Side-chain changes in a minibinder against a bacterial nucleotidyltransferase

The target is a bacterial nucleotidyltransferase, or possibly one domain of it: MSKERFAERQGDVRDSAARLAEAVAEPESELVRDATIQRFEFTFEVVWKALKLYLERQGHECGGPRPTLKKAFAENLISSPGEADVWLQMLEDRHLISHAYDEALARRIYRNIVADYAPLLSAMAARIQALNWN

Our starting design is an 82-residue minibinder: MSNLTPEKKAEILALFDELVALAESGASARAKYEFVKKLHFQMSYAELVFLIQEGKIEEFREITLRAIDELDEEDDNEESNQ

Predicted structure:
């Protein structure tokens, strides 16, 4: 991964997090929930994969999202054990969306996104912007 | 509520069809990723909702994840060449 390619990934993370924040700012409705969940899915994927690329540049092996998130915590990209637990919950909800999506799940995950996940994703997007590819 | 014109709806469906065709083609990982970004970042809120209502969200998700993975694999291969 070149420095230029990582800078592009940093921009994609920033732009994706901004689109998620836009959706979260809308009053809740069935359509807003579905749109917010879609934006959450893309943002989570782009963010954890950006973390994976950065950590692998540092010499770590990250086989998938769960190892990546655990390593991000070990390397202080995720600041606390409580925060790390929320990131792992985020991963579980992301998996549920892919396999068992219905209205009850959508309502629950939407609430978790608004309360917990979107703020964490926005903060991590900002942190990723500040990372050096050196 | 969607406020999309019929012309905009047709445009979004055509863009999605183009994405599907691109994803199934021999196009480069870069080309696929750039098209995914176009849809993801340039669609308005109303356009995204329309795509969801058309039942396209799962296919869009899978194409997106694959495009990201393919681009990452291309980058890894470039670094491993000696």
């Amino acid at each position: 991964m070149s420095k230029e390619r990582f800078a592009e990934r940093q921009g994609d993370v920033r732009d994706s997090a901004a689109r998620l924040a836009e959706a979260v700012a809308e009053p809740e409705s069935e359509l807003v929930r579905d749109a917010t969940i879609q934006r959450f899915e893309f943002t989570f994927e782009v963010v954890w994969k950006a973390l994976k690329l950065y950590l692998e540049r540092q010499g770590h092996e990250c086989g998938g999202p769960r190892p990546t998130l655990k390593k991000a915590f070990a390397e202080n990209l995720i600041s606390s054990p409580g925060e790390a637990d929320v990131w792992l919950q985020m991963l579980e909800d992301r998996h549920l969306i892919s396999h068992a999506y219905d209205e009850a799940l959508a309502r629950r995950i939407y609430r978790n996104i608004v309360a917990d996940y979107a703020p964490l994703l926005s903060a991590m997007a900002a942190r990723i912007q500040a990372l050096n590819w050196n | 509520m969607s406020n999309l014109t019929p012309e905009k709806k047709a445009e979004i469906l055509a863009l999605f069809d183009e994405l599907v065709a691109l994803a199934e083609s021999g196009a480069s990982a870069r080309a696929k990723y750039e098209f995914v970004k176009k849809l993801h970042f340039q669609m308005s809120y109303a356009e995204l909702v329309f795509l969801i209502q058309e039942g396209k969200i799962e296919e869009f998700r899978e194409i997106t994840l694959r495009a990201i993975d393919e681009l990452d694999e291309e980058d890894d291969n470039e670094e491993s060449n000696q």

The site is mostly helical. The target offers nonpolar surface at Leu31, Val32, Ala35 and Phe42, among many charged residues, including Arg5, Glu8, Asp12, Glu41 and Lys49. The binder meets it mainly with its second, third and fourth helices. Every structure and binding effect here comes from computation, with nothing measured in the lab.

Each mutant changes one binder residue in the best design so far and is compared with that design. We carry a mutation forward only if it improves the prediction.

1. We begin in helix 4 with isoleucine 68 to glutamate. The isoleucine rests against the target's Lys49. Predicted binding is about the same. The glutamate forms a salt bridge with Lys49 and touches the target's Phe42, but also sits beside its Glu45, so attraction and repulsion may cancel.

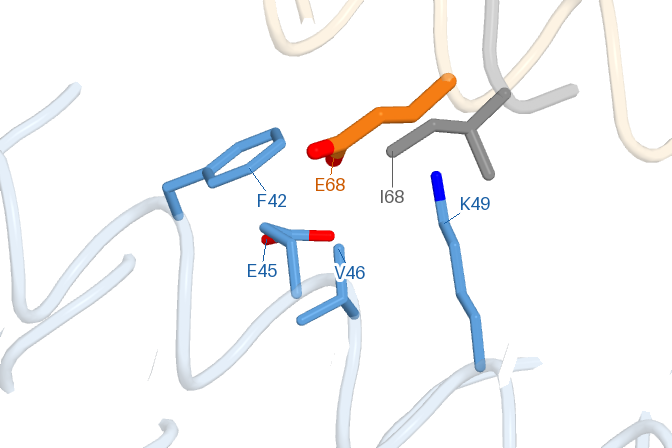
Isoleucine 68 (gray) to glutamate (orange), with the target's Phe42, Glu45, Val46 and Lys49 in blue. Only one of the repeated predictions is pictured each time, with dashes for its possible hydrogen bonds; the description keeps to bonds found in a majority of the models.

2. In helix 2, tyrosine 33 to phenylalanine removes the hydroxyl from a residue that hydrogen-bonds to the target's Asp12. Computed binding hardly moves. The ring now lies against the target's Phe42, which may make up for the lost bond.

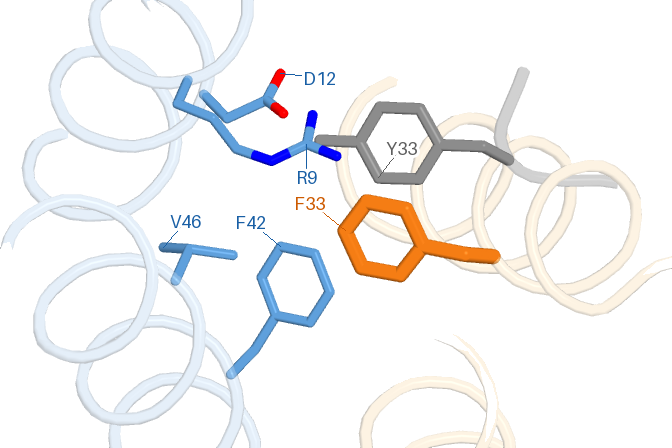
Tyrosine 33 to phenylalanine, with the target's Arg9, Asp12, Phe42 and Val46.

3. Isoleucine 52 to threonine takes us to helix 3, where the isoleucine touches the target's Asp34 and Ala35. The modelled interaction is essentially unchanged. Threonine keeps Asp34 and exchanges Ala35 for the target's Leu31, apparently an even trade.

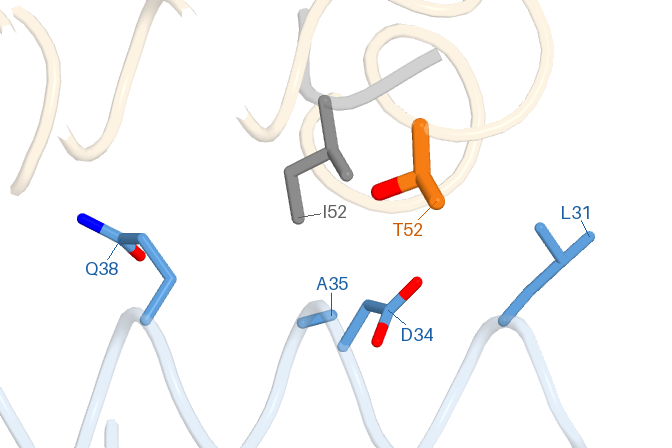
Isoleucine 52 to threonine, near the target's Leu31, Asp34, Ala35 and Gln38.

4. Isoleucine 52 to lysine puts a positive charge against that same target pair, Asp34 and Ala35. This mutant is expected to bind about equally well. Lysine makes a salt bridge with Asp34, but losing Ala35, along with a bridge from the binder's Lys37 to the target's Glu8, may offset it.

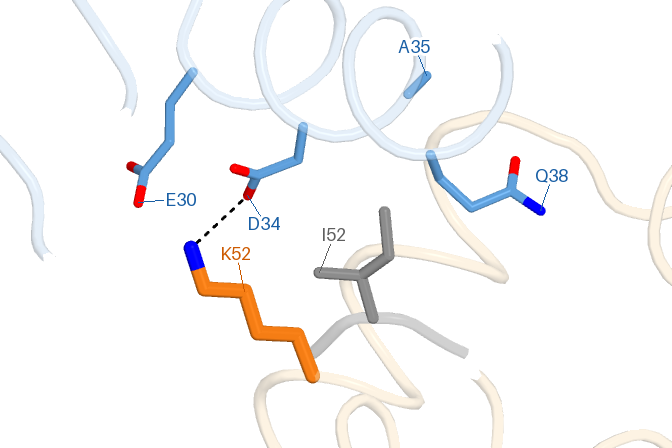
Isoleucine 52 to lysine, near the target's Glu30, Asp34, Ala35 and Gln38.

5. Back in helix 4, leucine 65 to tyrosine enlarges a side chain lying against the target's Glu45. Predicted binding stays level. Tyrosine keeps that contact and hydrogen-bonds to the target's Glu41, while hydrogen bonds elsewhere disappear, perhaps leaving no net gain.

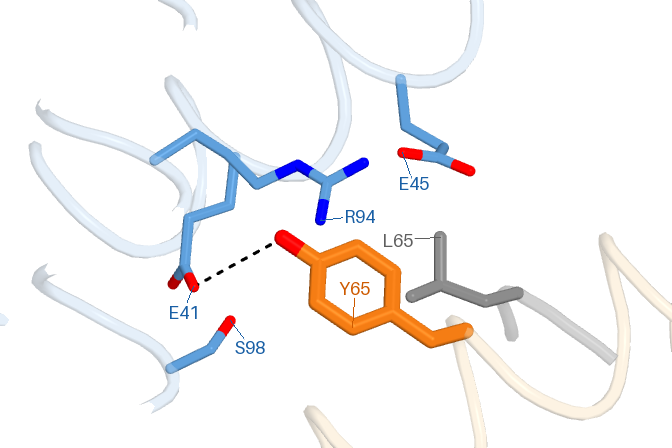
Leucine 65 to tyrosine, with the target's Glu41, Glu45, Arg94 and Ser98.

6. Phenylalanine 41 to glutamate replaces a helix 2 ring that covers the target's Asp12, Asp15 and Ser16. Computed binding goes down. The mutant cannot be placed reliably on the target, so we have no new contacts to inspect. Plausibly, it suffers from losing the ring's packing and bringing a negative charge near two aspartates.

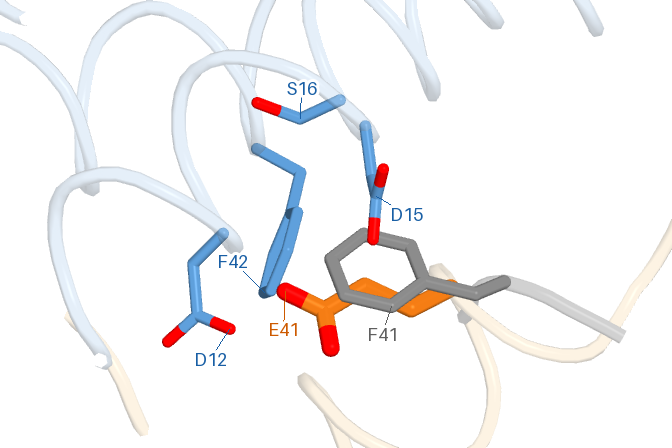
Phenylalanine 41 to glutamate, with the target's Asp12, Asp15, Ser16 and Phe42.

7. Next is aspartate 69 to serine, in helix 4, where the aspartate forms a salt bridge with the target's Lys49. The modelled interaction holds steady. Serine only grazes the lysine, suggesting that this bridge contributes little, as is common for charge pairs that compete with water.

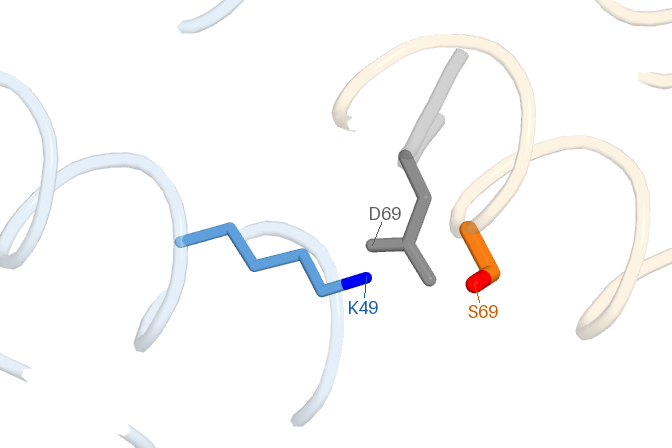
Aspartate 69 to serine, beside the target's Lys49.

8. Isoleucine 57 to glycine removes a helix 4 side chain that leans on the target's Gln38. Predicted binding is much stronger, and this becomes the best design so far. The glycine backbone hydrogen-bonds to Gln38, and the binder's Arg61, Leu65 and Ile68 gain contacts with the target's Gln38, Glu41 and Glu45, respectively. Removing the bulk probably lets the helix settle closer, outweighing glycine's usual cost in a helix.

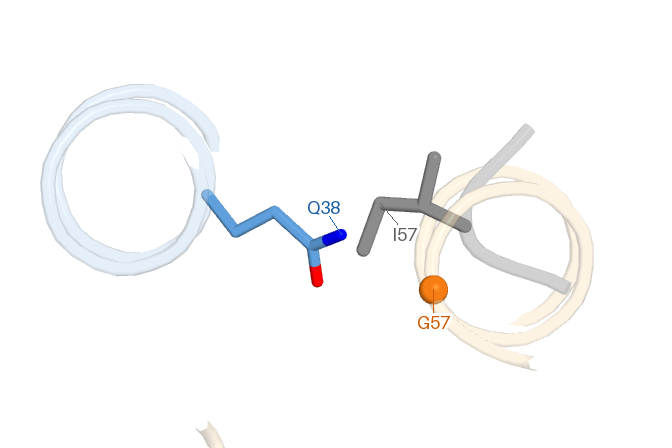
Isoleucine 57 to glycine, beside the target's Gln38.

9. With Gly57 in place, consider phenylalanine 41 to leucine. Here the ring touches the target's Asp12, Asp15, Ser16 and Phe42, and its backbone hydrogen-bonds to the target's Arg19. The mutant is expected to be a weaker binder. Leucine retains all of these except Asp12, against which the binder's Tyr33 also stops packing. A broad ring seems to cover this patch better.

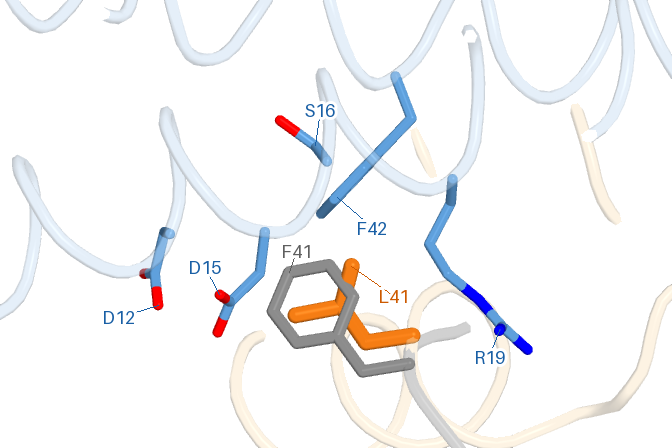
Phenylalanine 41 to leucine, among the target's Asp12, Asp15, Ser16, Arg19 and Phe42.

10. Isoleucine 52 to valine trims one carbon from the side chain touching the target's Asp34 and Ala35. The modelled interaction gets weaker. Valine reaches only Asp34. Threonine and lysine also lose Ala35, but each gains an interaction in return, which may be the difference, although those mutants lack Gly57.

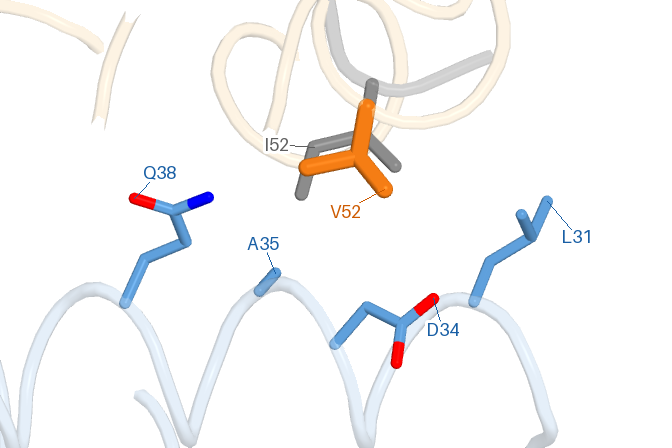
Isoleucine 52 to valine, near the target's Leu31, Asp34, Ala35 and Gln38.

11. One turn earlier in helix 3, leucine 48 to valine shortens a residue nestled against the target's Ala35 and Arg39. Predicted binding is weaker. Only the Ala35 contact survives, so leucine's reach toward the arginine probably matters.

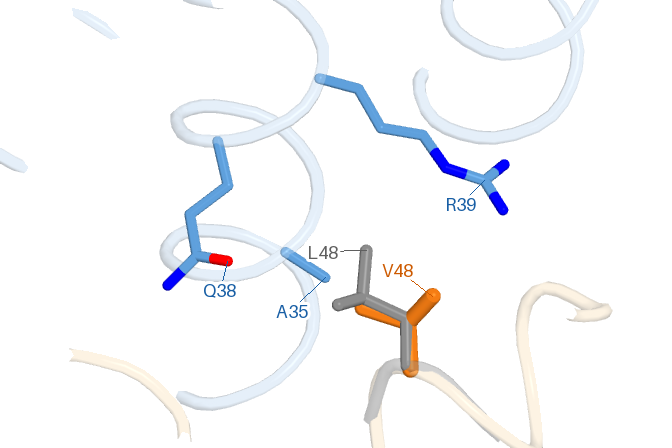
Leucine 48 to valine, with the target's Ala35, Gln38 and Arg39.

12. Leucine 71 to tyrosine changes a helix 4 residue that just brushes the target's Arg9. Computed binding goes up, and we keep Tyr71 alongside Gly57. The tyrosine lies against the target's Arg5 and Glu8 and hydrogen-bonds to both. A side chain with a polar group likely suits this charged patch better than plain hydrocarbon.

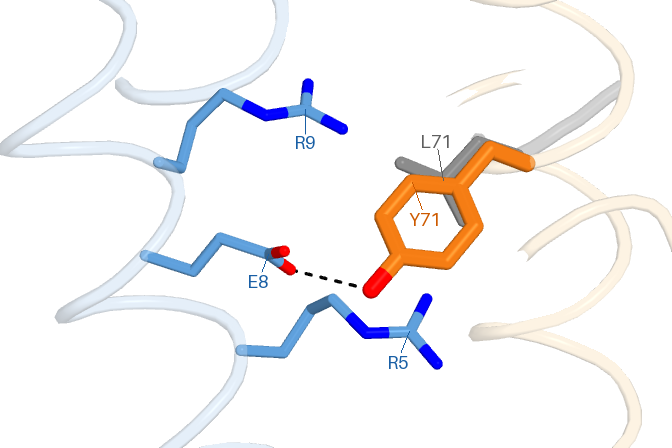
Leucine 71 to tyrosine, with the target's Arg5, Glu8 and Arg9.

13. In helix 2, glutamate 34 to lysine reverses a negative charge that sits near the target's Glu8. We see no real change in predicted binding. The like-charge pairing is gone, but lysine finds no lasting partner, and the original repulsion is presumably mild.

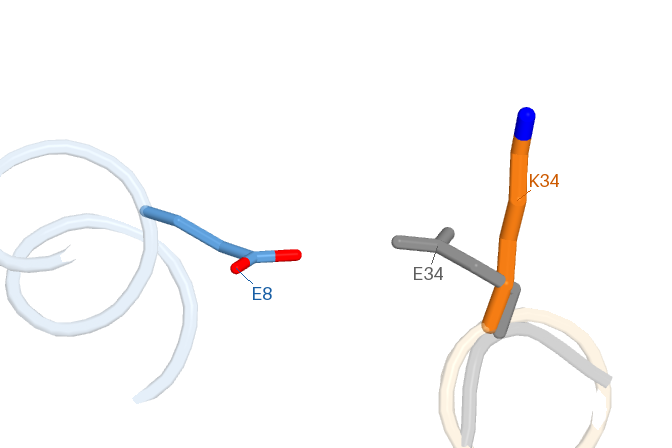
Glutamate 34 to lysine, near the target's Glu8.

14. Now take tyrosine 45 to leucine, in helix 3. The tyrosine touches the target's Ala23, Glu26, Val32 and Ala35, and hydrogen-bonds to the Val32 backbone. The modelled interaction gets stronger, so Leu45 joins the best design so far. Leucine gives up that bond and trades Ala35 for the target's Arg39, while the binder's Val49 gains contact with Val32. The smaller side chain may fit this largely nonpolar patch more snugly.

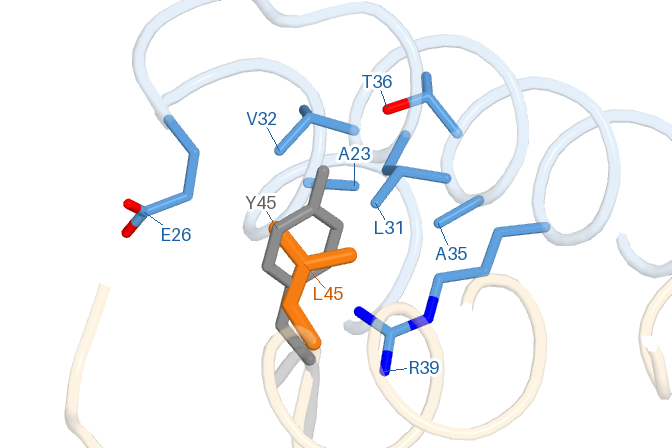
Tyrosine 45 to leucine, among target residues including Ala23, Glu26, Val32, Ala35 and Arg39.

15. Threonine 64 to serine takes a methyl group from a helix 4 residue touching the target's Phe42. Computed binding is much as before. Serine still meets the ring, and the binder's Val36 now does too, so the methyl appears dispensable.

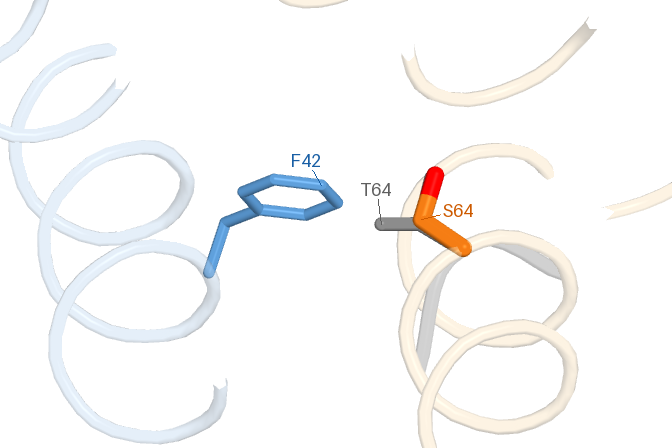
Threonine 64 to serine, beside the target's Phe42.

16. Histidine 40 to leucine alters a helix 2 residue that also rests on the target's Phe42. Predicted binding remains similar. Leucine holds the contact, and the binder's Phe60 and Leu65 reach that ring as its Phe41 loses touch with it. The packing seems to be redistributed without improving.

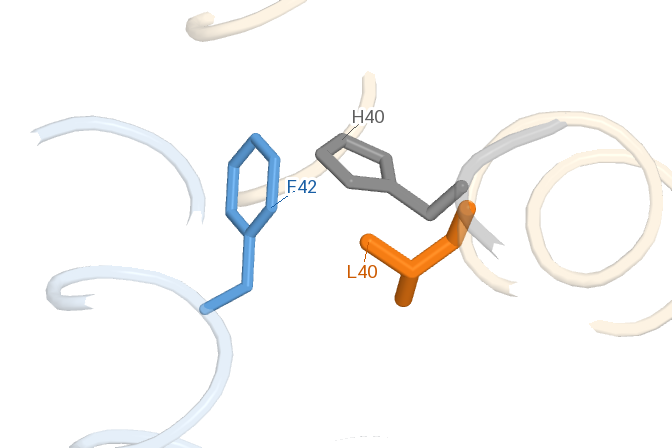
Histidine 40 to leucine, beside the target's Phe42.

17. Tyrosine 71 to aspartate puts a short acid in place of the residue hydrogen-bonded to the target's Arg5 and Glu8. The mutant is expected to be a comparable binder, and Tyr71 stays. Aspartate forms salt bridges with the target's Arg5 and Arg9, apparently another way to satisfy the same polar patch.

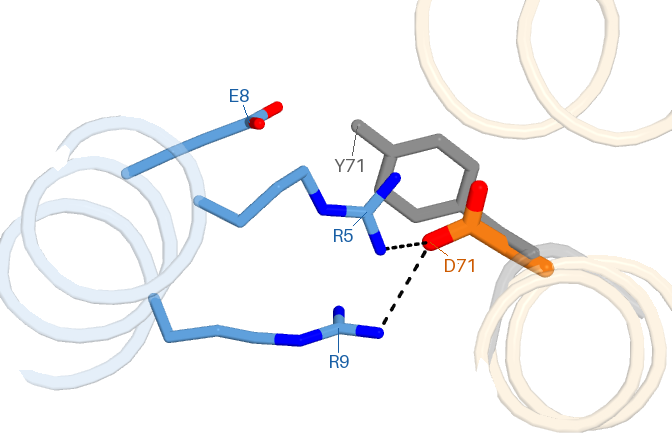
Tyrosine 71 to aspartate, with the target's Arg5, Glu8 and Arg9.

The best design overall combines isoleucine 57 to glycine, leucine 71 to tyrosine and tyrosine 45 to leucine. Its interface is modelled with confidence, and its predicted binding is much stronger than the starting design's. Here is its sequence: MSNLTPEKKAEILALFDELVALAESGASARAKYEFVKKLHFQMSLAELVFLIQEGKGEEFREITLRAIDEYDEEDDNEESNQ

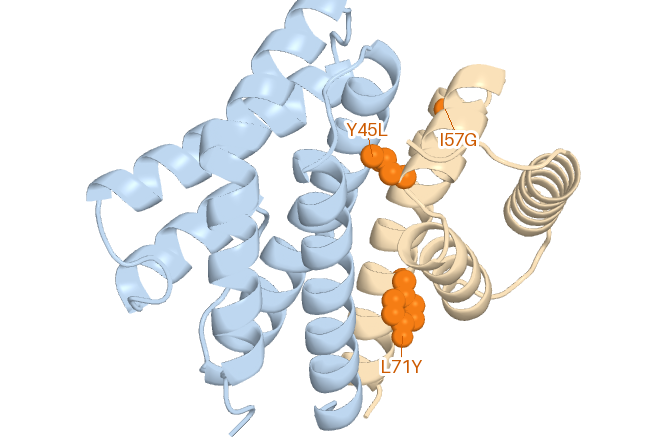
The final complex, with the target pale blue, the binder pale orange and the changes at binder positions 45, 57 and 71 as orange spheres.

So what does this target want from a binder? Above all, the predictions favor room at binder position 57, where glycine brings the backbone up to the target's Gln38. At position 71, they favor a side chain that makes polar interactions around the target's Arg5, with tyrosine and aspartate serving about equally.

They also favor nonpolar side chains of particular sizes: phenylalanine at 41 over the target's Asp12, Asp15 and Ser16, leucine at 45 against its Ala23 and Val32, and leucine at 48 reaching its Arg39. Position 52 keeps isoleucine, though threonine and lysine are tolerated in the starting design.

The changes to avoid, by these predictions, are leucine or glutamate at 41, valine at 48 or 52, and a return to isoleucine at 57. The mutations tried at binder positions 33, 34, 40, 64, 65, 68 and 69 make little difference. Although this surface is highly charged, an extra salt bridge does not reliably strengthen computed binding, and a close fit appears to count for more.